Biochemist: The target is a viral N-acetyltransferase, with this sequence: MFSVKYFPNVDIDLLAEMASRLYDSYEYPRLEFSKREYLERVLLEGTTGSMFMCFEGDTPVGGITVSESMYDMHFNGTGQHVLNFVVLPHKHSAKIVRLLLNEHRTTLIRGGKDTWYSTTHRRDFYTLTTKYWRINV

The starting minibinder is: MEFEREARLAGERFGVRVTIRDGVARVEVGDEREERRLPADIDKDELSERFARAFKRAIARSAERKDSPPVLARKLVRIVRVLLIVFLV

This is the structural model for those sequences.
């Protein structure tokens, strides 16, 4: 049974645990960074943002970190970037991602202020894709 | 090891103090306090350099966002927590 918890301020210790396990589980971060460099980058991004963490029972299995509300040159209104996906290898990883993104959208709808959000996904070593959505408009 | 930094935002000044003794780091930023045990073999000079860089960046960003001094203090304590965690790796 999956549940998602919202952290209006990132839980630094929980994010560190997840980032450490993610580093050990996937090849890409090890190609780009030492573990210390990776953790520093992920955790420093988390000092100003929020987080959603999906749990299977009491075990954290995946999360997203989200920026504080900001302007982007493409929009006349504030929005949020989903900064990192920290989803561990899992049979239901696609469902975990959907649950996390749905919960983020729910907080944006309840807040009623932000008018867009974005996600960035690495497609391969050479390619990142960023998508933007409008909300509360 | 002990170092102090002065943080300034919107004309307000407050102290940042980090003391590392007997394997324990104690952090004070305004009214914020943090304590964490460190490994005995930590590179204190590297840690100090990383604090300086991270604080400079955080202060600049908070100025852009017009954060209040209490908000900046909380962000700085969180940055200290991050860097202490990183050095446990």
């Amino acid at each position: 049974m999956f549940s998602v918890k919202y952290f209006p301020n990132v839980d630094i210790d929980l994010l560190a645990e997840m980032a450490s396990r993610l580093y050990d589980s996937y090849e890409y971060p090890r190609l780009e960074f030492s573990k210390r460099e990776y953790l520093e980058r992920v955790l420093l991004e988390g000092t100003t943002g929020s987080m959603f963490m999906c749990f299977e029972g009491d075990t954290p299995v995946g999360g997203i970190t989200v920026s504080e509300s900001m302007y982007d040159m493409h929009f006349n209104g504030t929005g949020q970037h989903v900064l990192n996906f920290v989803v561990l290898p899992h049979k239901h990883s696609a469902k975990i991602v959907r649950l996390l993104l749905n919960e983020h959208r729910t907080t944006l709808i309840r807040g009623g202020k932000d008018t867009w959000y974005s996600t960035t996904h690495r497609r391969d070593f050479y390619t990142l894709t960023t998508k933007y959505w409008r909300i509360n408009v | 090891m002990e170092f102090e930094r002065e943080a300034r935002l919107a004309g307000e000044r407050f102290g940042v103090r980090v003391t590392i003794r007997d394997g324990v780091a104690r952090v004070e930023v305004g009214d914020e306090r943090e304590e964490r045990r460190l490994p005995a073999d930590i590179d204190k000079d590297e840690l100090s350099e990383r604090f300086a860089r991270a604080f400079k960046r955080a202060i600049a960003r908070s100025a852009e966002r017009k954060d209040s001094p209490p908000v900046l203090a909380r962000k700085l304590v969180r940055i200290v927590r991050v860097l202490l965690i990183v050095f446990l790796v």

Structural biologist: All the structures and binding effects we discuss are computed predictions, not laboratory measurements.

Biochemist: The first mutant changes the binder's Arg36 to Phe and Val89 to Leu. What happens?

Structural biologist: Computed binding goes down. Originally, binder Arg36, on strand 4, forms a salt bridge with target Asp13, while the terminal Val89 rests against target Lys35 and Leu39. Phenylalanine cannot keep that bridge, but the mutant has no reliable docked position, so neither substitution can be singled out.

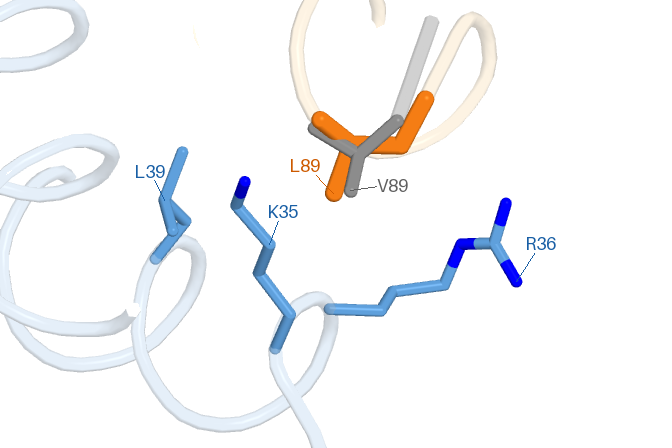
Val89 to Leu near target Lys35, Arg36 and Leu39, with the old side chain gray, the new one orange and target residues blue. Throughout, dashed lines are the polar contacts of just the one model drawn; the discussion ignores those that don't recur across predictions.

Biochemist: What about Arg65 to Lys, Arg78 to Thr and Val86 to Phe?

Structural biologist: That mutant is predicted to bind far worse, and its placement is uncertain. In the starting binder, Arg65 on helix 1 pairs with target Glu68 and hydrogen-bonds to the Ser69 backbone. On helix 2, Arg78 reaches the backbone of target Val10, Gly46 and Thr47, and Val86 nestles among target Arg36, Leu39 and Glu40. Threonine may be too short, or phenylalanine too bulky.

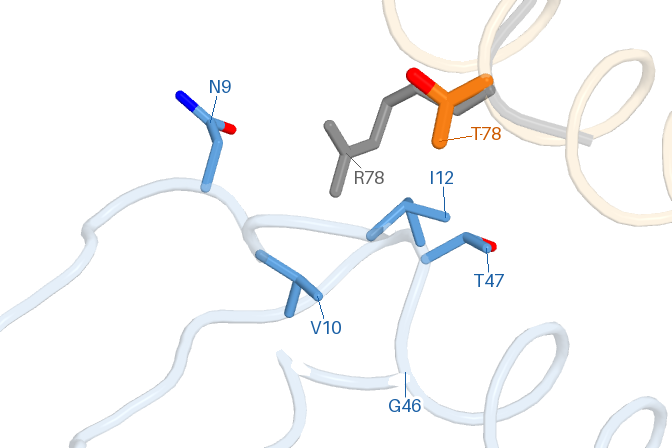
Arg78 to Thr, with target Asn9, Val10, Ile12, Gly46 and Thr47.

Biochemist: And Thr19 to Val with Ala58 to Gln?

Structural biologist: Computed binding goes up, making this the best design so far. Binder position 19, on strand 2, has no lasting target contact either way, and Gln58 on helix 1 only grazes target Thr48. Binder Ile85 now meets target Ile12, and Arg78 trades packing against target Thr47 for a hydrogen bond to its side chain, while Ile79 loses touch with it. These shifts don't clearly explain the gain.

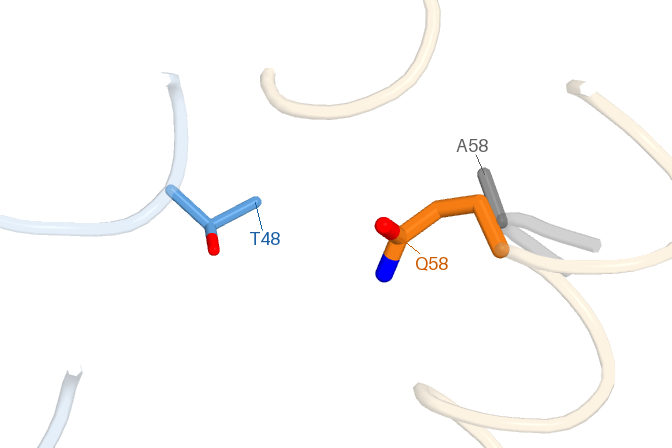
Ala58 to Gln beside target Thr48.

Biochemist: From there, how do Arg61 to His and Val89 to His fare?

Structural biologist: The mutant is expected to be a weaker binder. Binder position 61, on helix 1, loses its faint contact with target Thr48, and His89 keeps target Leu39 but not Lys35. Binder Arg65 also loses its bond to the target's Ser69 backbone, and Lys75 leaves target Thr48, suggesting that this edge loosens.

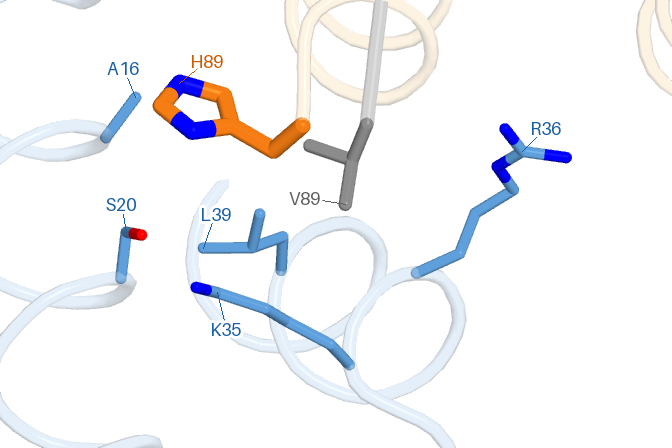
Val89 to His, with target Ala16, Ser20, Lys35, Arg36 and Leu39.

Biochemist: Suppose the binder's Arg36 goes to Asn and Arg78 to Thr?

Structural biologist: Computed binding drops sharply, with no dependable pose. Both replacements are short and neutral, so they probably cannot reproduce the salt bridge to target Asp13 or the hydrogen bonds to target Val10 and Thr47.

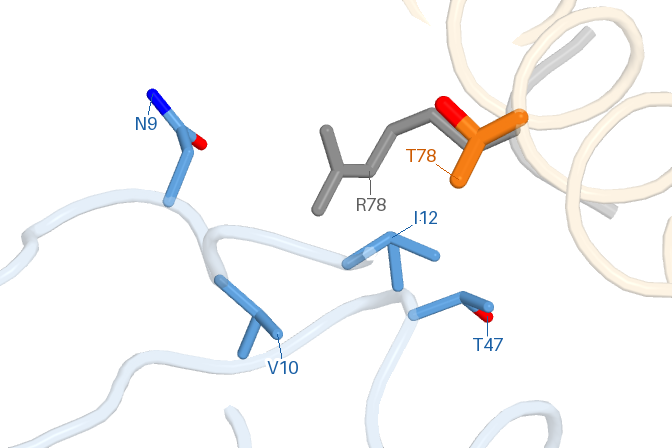
Arg78 to Thr among target Asn9, Val10, Ile12 and Thr47.

Biochemist: What about binder Arg36 to Leu with Glu46 to Asp?

Structural biologist: Predicted binding is about the same, so neither is kept. Leu36 gives up the bridge to target Asp13, and the shorter Asp46 on helix 1 no longer pairs with target Arg36. Both bridges seem dispensable, which points toward position 78 as the trouble in the previous mutant.

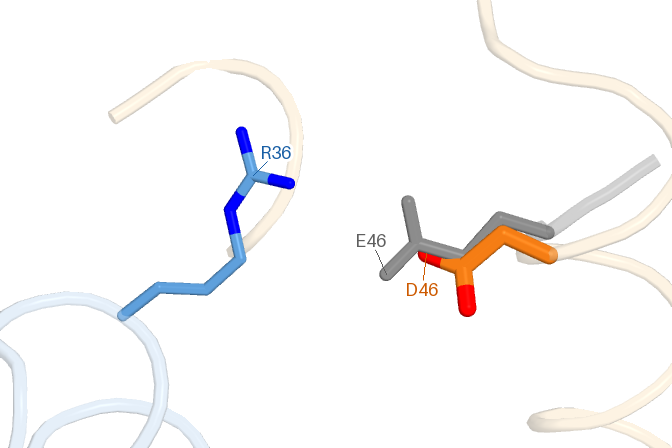
Glu46 to Asp near target Arg36.

Biochemist: How about Arg61 to Glu and Arg65 to Tyr?

Structural biologist: This one is predicted to bind worse and cannot be placed with confidence. Binder Arg61 only brushes target Thr48, but Arg65 pairs with target Glu68. Removing positive charge and adding an acid near that glutamate is plausibly unfavorable.

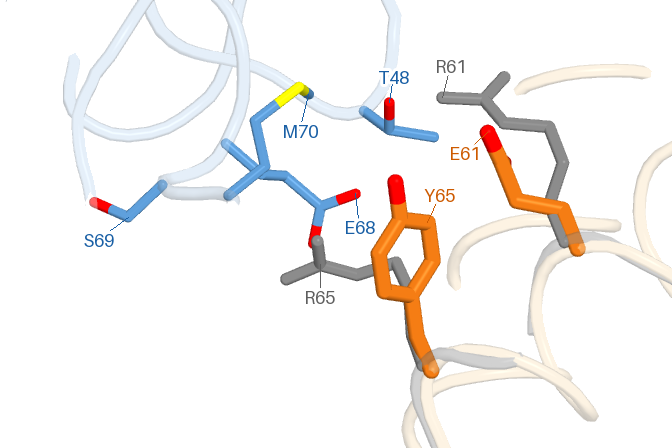
Arg65 to Tyr and Arg61 to Glu, overlaid on the earlier design's pose, with target Thr48, Glu68, Ser69 and Met70.

Biochemist: And Val24 to Ile alone?

Structural biologist: Computed binding is essentially unchanged, and valine stays. Neither side chain at this strand 3 position of the binder engages the target.

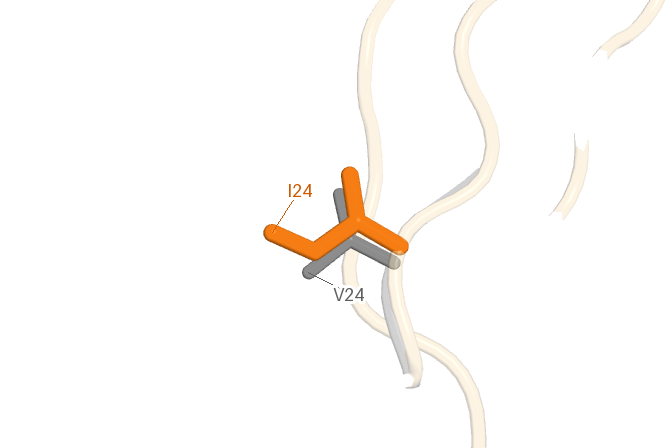
Val24 to Ile, with no target residue close enough to draw.

Biochemist: What do Arg65 to Gln and Ile85 to Arg do?

Structural biologist: The mutant is expected to bind about as well, and is not carried forward. Binder Gln65 hydrogen-bonds to target Glu68 but loses the salt bridge and the Ser69 bond. On helix 2, Arg85 keeps the contact with target Ile12, adds Ala16 and pairs with Asp13. A gain there may offset a loss at 65, or both may be neutral.

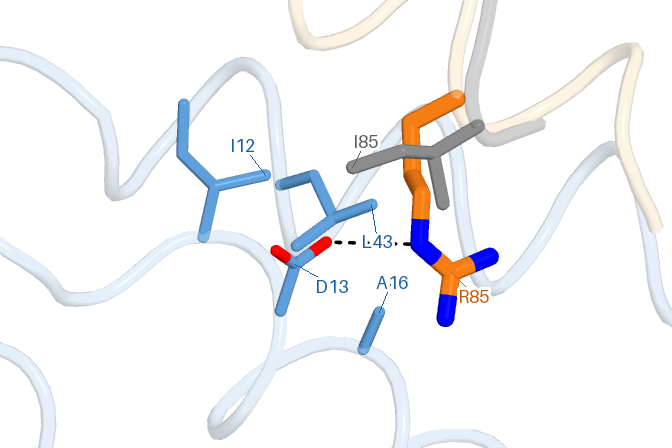
Ile85 to Arg, with target Ile12, Asp13, Ala16 and Leu43.

Biochemist: What if Arg50, Arg65 and Lys75 all go to Asn?

Structural biologist: It is expected to be a much weaker binder, with no trustworthy docking. Binder Arg50 on helix 1 normally pairs with target Glu40, while Arg65 and helix 2's Lys75 both pair with target Glu68. Short, neutral asparagines presumably leave those acids without partners.

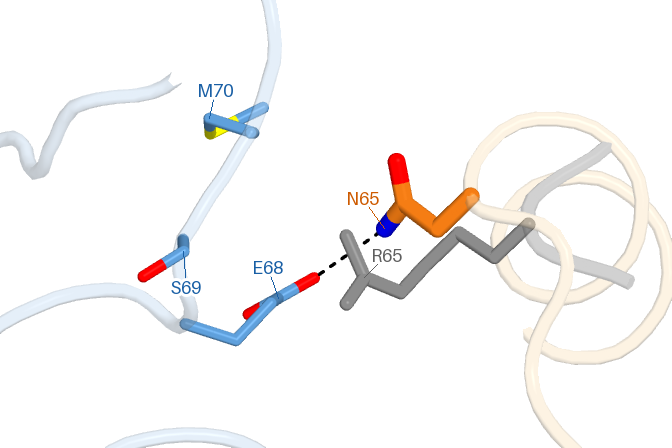
Arg65 to Asn near target Glu68, Ser69 and Met70.

Biochemist: Next come Asp31 to Glu, Val80 to Ala and Phe87 to Leu.

Structural biologist: Together they are predicted to bind better, and all enter the best design so far. Binder positions 31, in a loop, and 80, on helix 2, make no steady target contact. Phe87 lies against target Arg36; with leucine there, the backbones of binder residues 86 and 87 hydrogen-bond to that arginine, which leaves binder Glu46. The smaller side chain may let it reach the helix's end, though no mutant isolates this.

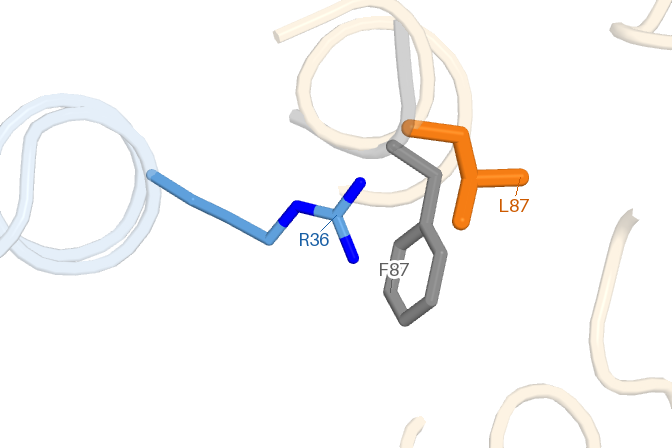
Phe87 to Leu beside target Arg36.

Biochemist: And Pro39 to Asp with Arg81 to Tyr?

Structural biologist: Computed binding goes up again, and both are kept. Binder loop position 39 stays off the target. On helix 2, Arg81 touches target Ile12 and pairs with Asp13, whereas Tyr81 lies against both and hydrogen-bonds to Asp13. A ring with a hydroxyl seems suited to this half-greasy, half-polar patch. However, binder Glu46 also regains target Arg36, and Arg57 pairs with target Glu45, so the cause is uncertain.

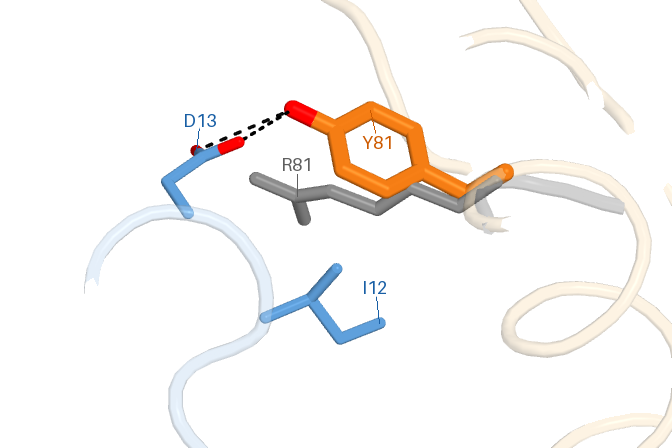
Arg81 to Tyr, with target Ile12 and Asp13.

Biochemist: What about just Phe3 to Leu?

Structural biologist: It is expected to be a stronger binder and becomes the best design so far. The contacts don't explain why: this strand 1 position stays clear of the target, and binder Arg57 even loses its bridge to target Glu45.

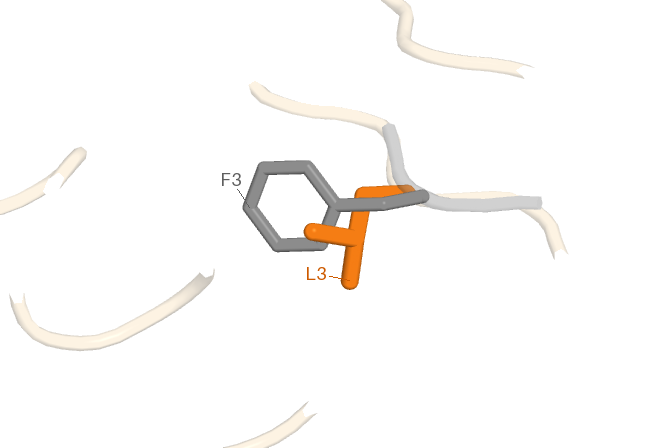
Phe3 to Leu, with no target residue near enough to show.

Biochemist: How do Arg78 to Ala and Leu83 to Trp turn out?

Structural biologist: Computed binding goes down a long way. Binder Ala78 merely skims target Ile12 and Thr47, without arginine's backbone bonds to Val10 and Thr47. Trp83 presses more fully than leucine against target Glu40 and Leu44, yet the binder's backbone bonds to target Arg36 vanish. Helix 2 may have lost an anchor, been nudged aside by the large ring, or both.

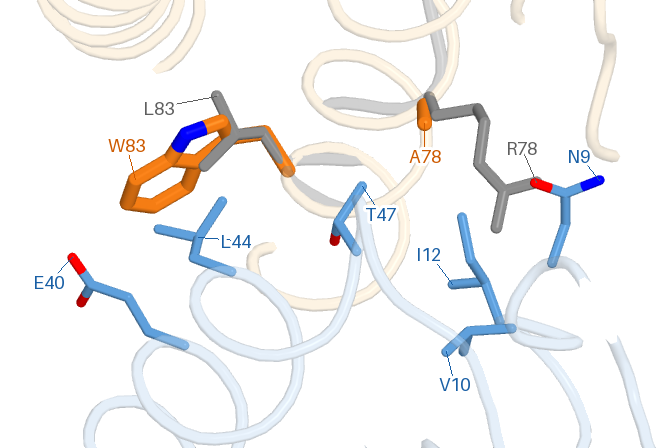
Arg78 to Ala and Leu83 to Trp, with target Asn9, Val10, Ile12, Glu40, Leu44 and Thr47.

Biochemist: And Arg50 to Ile with Arg65 to Glu?

Structural biologist: The mutant is predicted to bind much worse, and its pose is unresolved. Isoleucine would relieve binder Arg50's closeness to the like-charged target Arg36, but forfeits the bridge to target Glu40. Binder Glu65 would face target Glu68, probably turning attraction into repulsion.

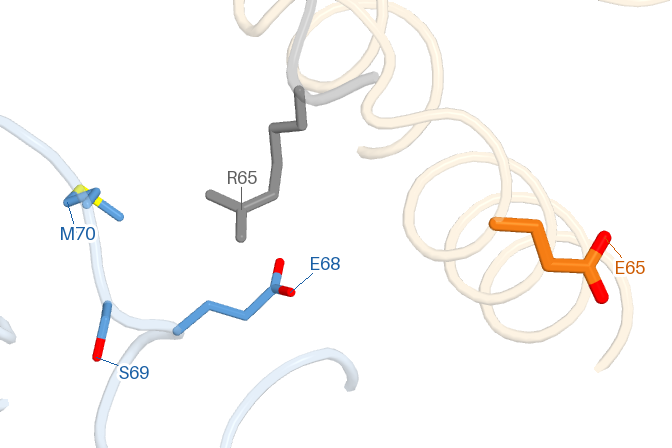
Arg65 to Glu, overlaid on the earlier design's pose, with target Glu68, Ser69 and Met70.

Biochemist: What happens with Phe14 to Ile and Val82 to Ala?

Structural biologist: Computed binding rises, and both join the best design so far. Binder position 14, on strand 2, has no stable target contact. Val82 on helix 2 touches target Ile12, Leu43, Leu44 and Thr47; alanine keeps only Leu43, but binder Ile85 now reaches target Asp13 and Leu43. The smaller residue may let the helix settle differently, though position 14 could contribute indirectly.

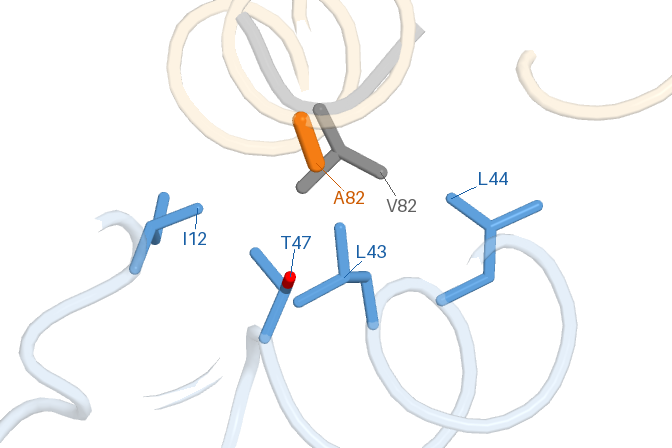
Val82 to Ala, with target Ile12, Leu43, Leu44 and Thr47.

Biochemist: And binder Arg36 to Phe, Arg78 to His and Val89 to Leu?

Structural biologist: That is expected to be a far weaker binder, without a credible pose. Phe36 cannot bridge to target Asp13, and Leu89 may disturb the tail's fit against target Lys35 and Arg36. Histidine probably lacks Arg78's reach to the target's Val10 backbone. The other two substitutions cost less in the first mutant, albeit on a different background, which casts suspicion on position 78.

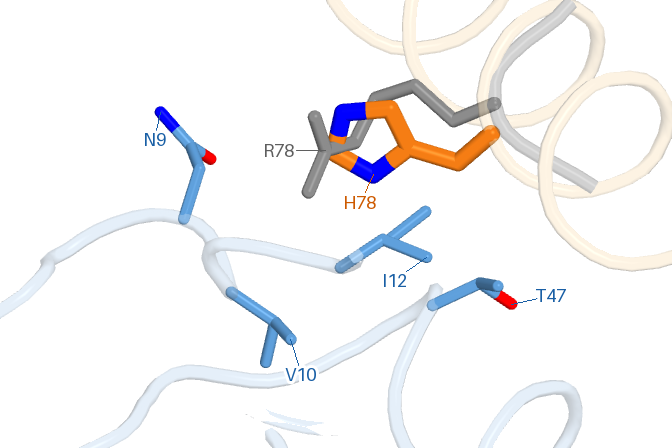
Arg78 to His, with target Asn9, Val10, Ile12 and Thr47.

Biochemist: Which design is best overall?

Structural biologist: The one that adds Phe14 to Ile and Val82 to Ala to the earlier retained substitutions. It is predicted to bind far better than the start, with a confidently modelled interface. Its sequence is: MELEREARLAGERIGVRVVIRDGVARVEVGEEREERRLDADIDKDELSERFARAFKRQIARSAERKDSPPVLARKLVRIAYALLIVLLV

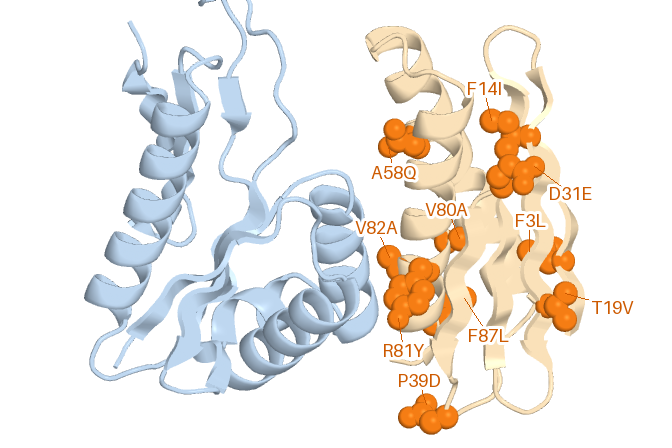
The final complex, with the target pale blue, the binder pale orange and side chains that differ from the start as orange spheres.

Biochemist: So what does this target want from a binder?

Structural biologist: The predictions favor a mostly nonpolar helix 2 face against target Ile12, Leu43 and Leu44, bordered by charged and polar contacts. Binder Arg78 looks especially important for reaching the target's Val10 backbone: every mutant replacing it is predicted to bind far worse, though none changes it alone.

The favored face has tyrosine at 81 against target Ile12 and Asp13, a small alanine at 82, and aliphatic side chains at 83 and 85, although arginine is tolerated at 85. Val86, Leu87 and Val89 offer their backbones to target Arg36. Around the edge, binder Arg50 complements target Glu40, while Arg65 and Lys75 complement target Glu68. Glutamine is tolerated at 65 alongside Arg85, and the bridges from binder Arg36 and Glu46 appear optional.

Judging from combined substitutions, the predictions argue against shortening Arg78, stripping several of those positive charges together, placing acids near target Glu68, or putting large rings at binder positions 83 and 86.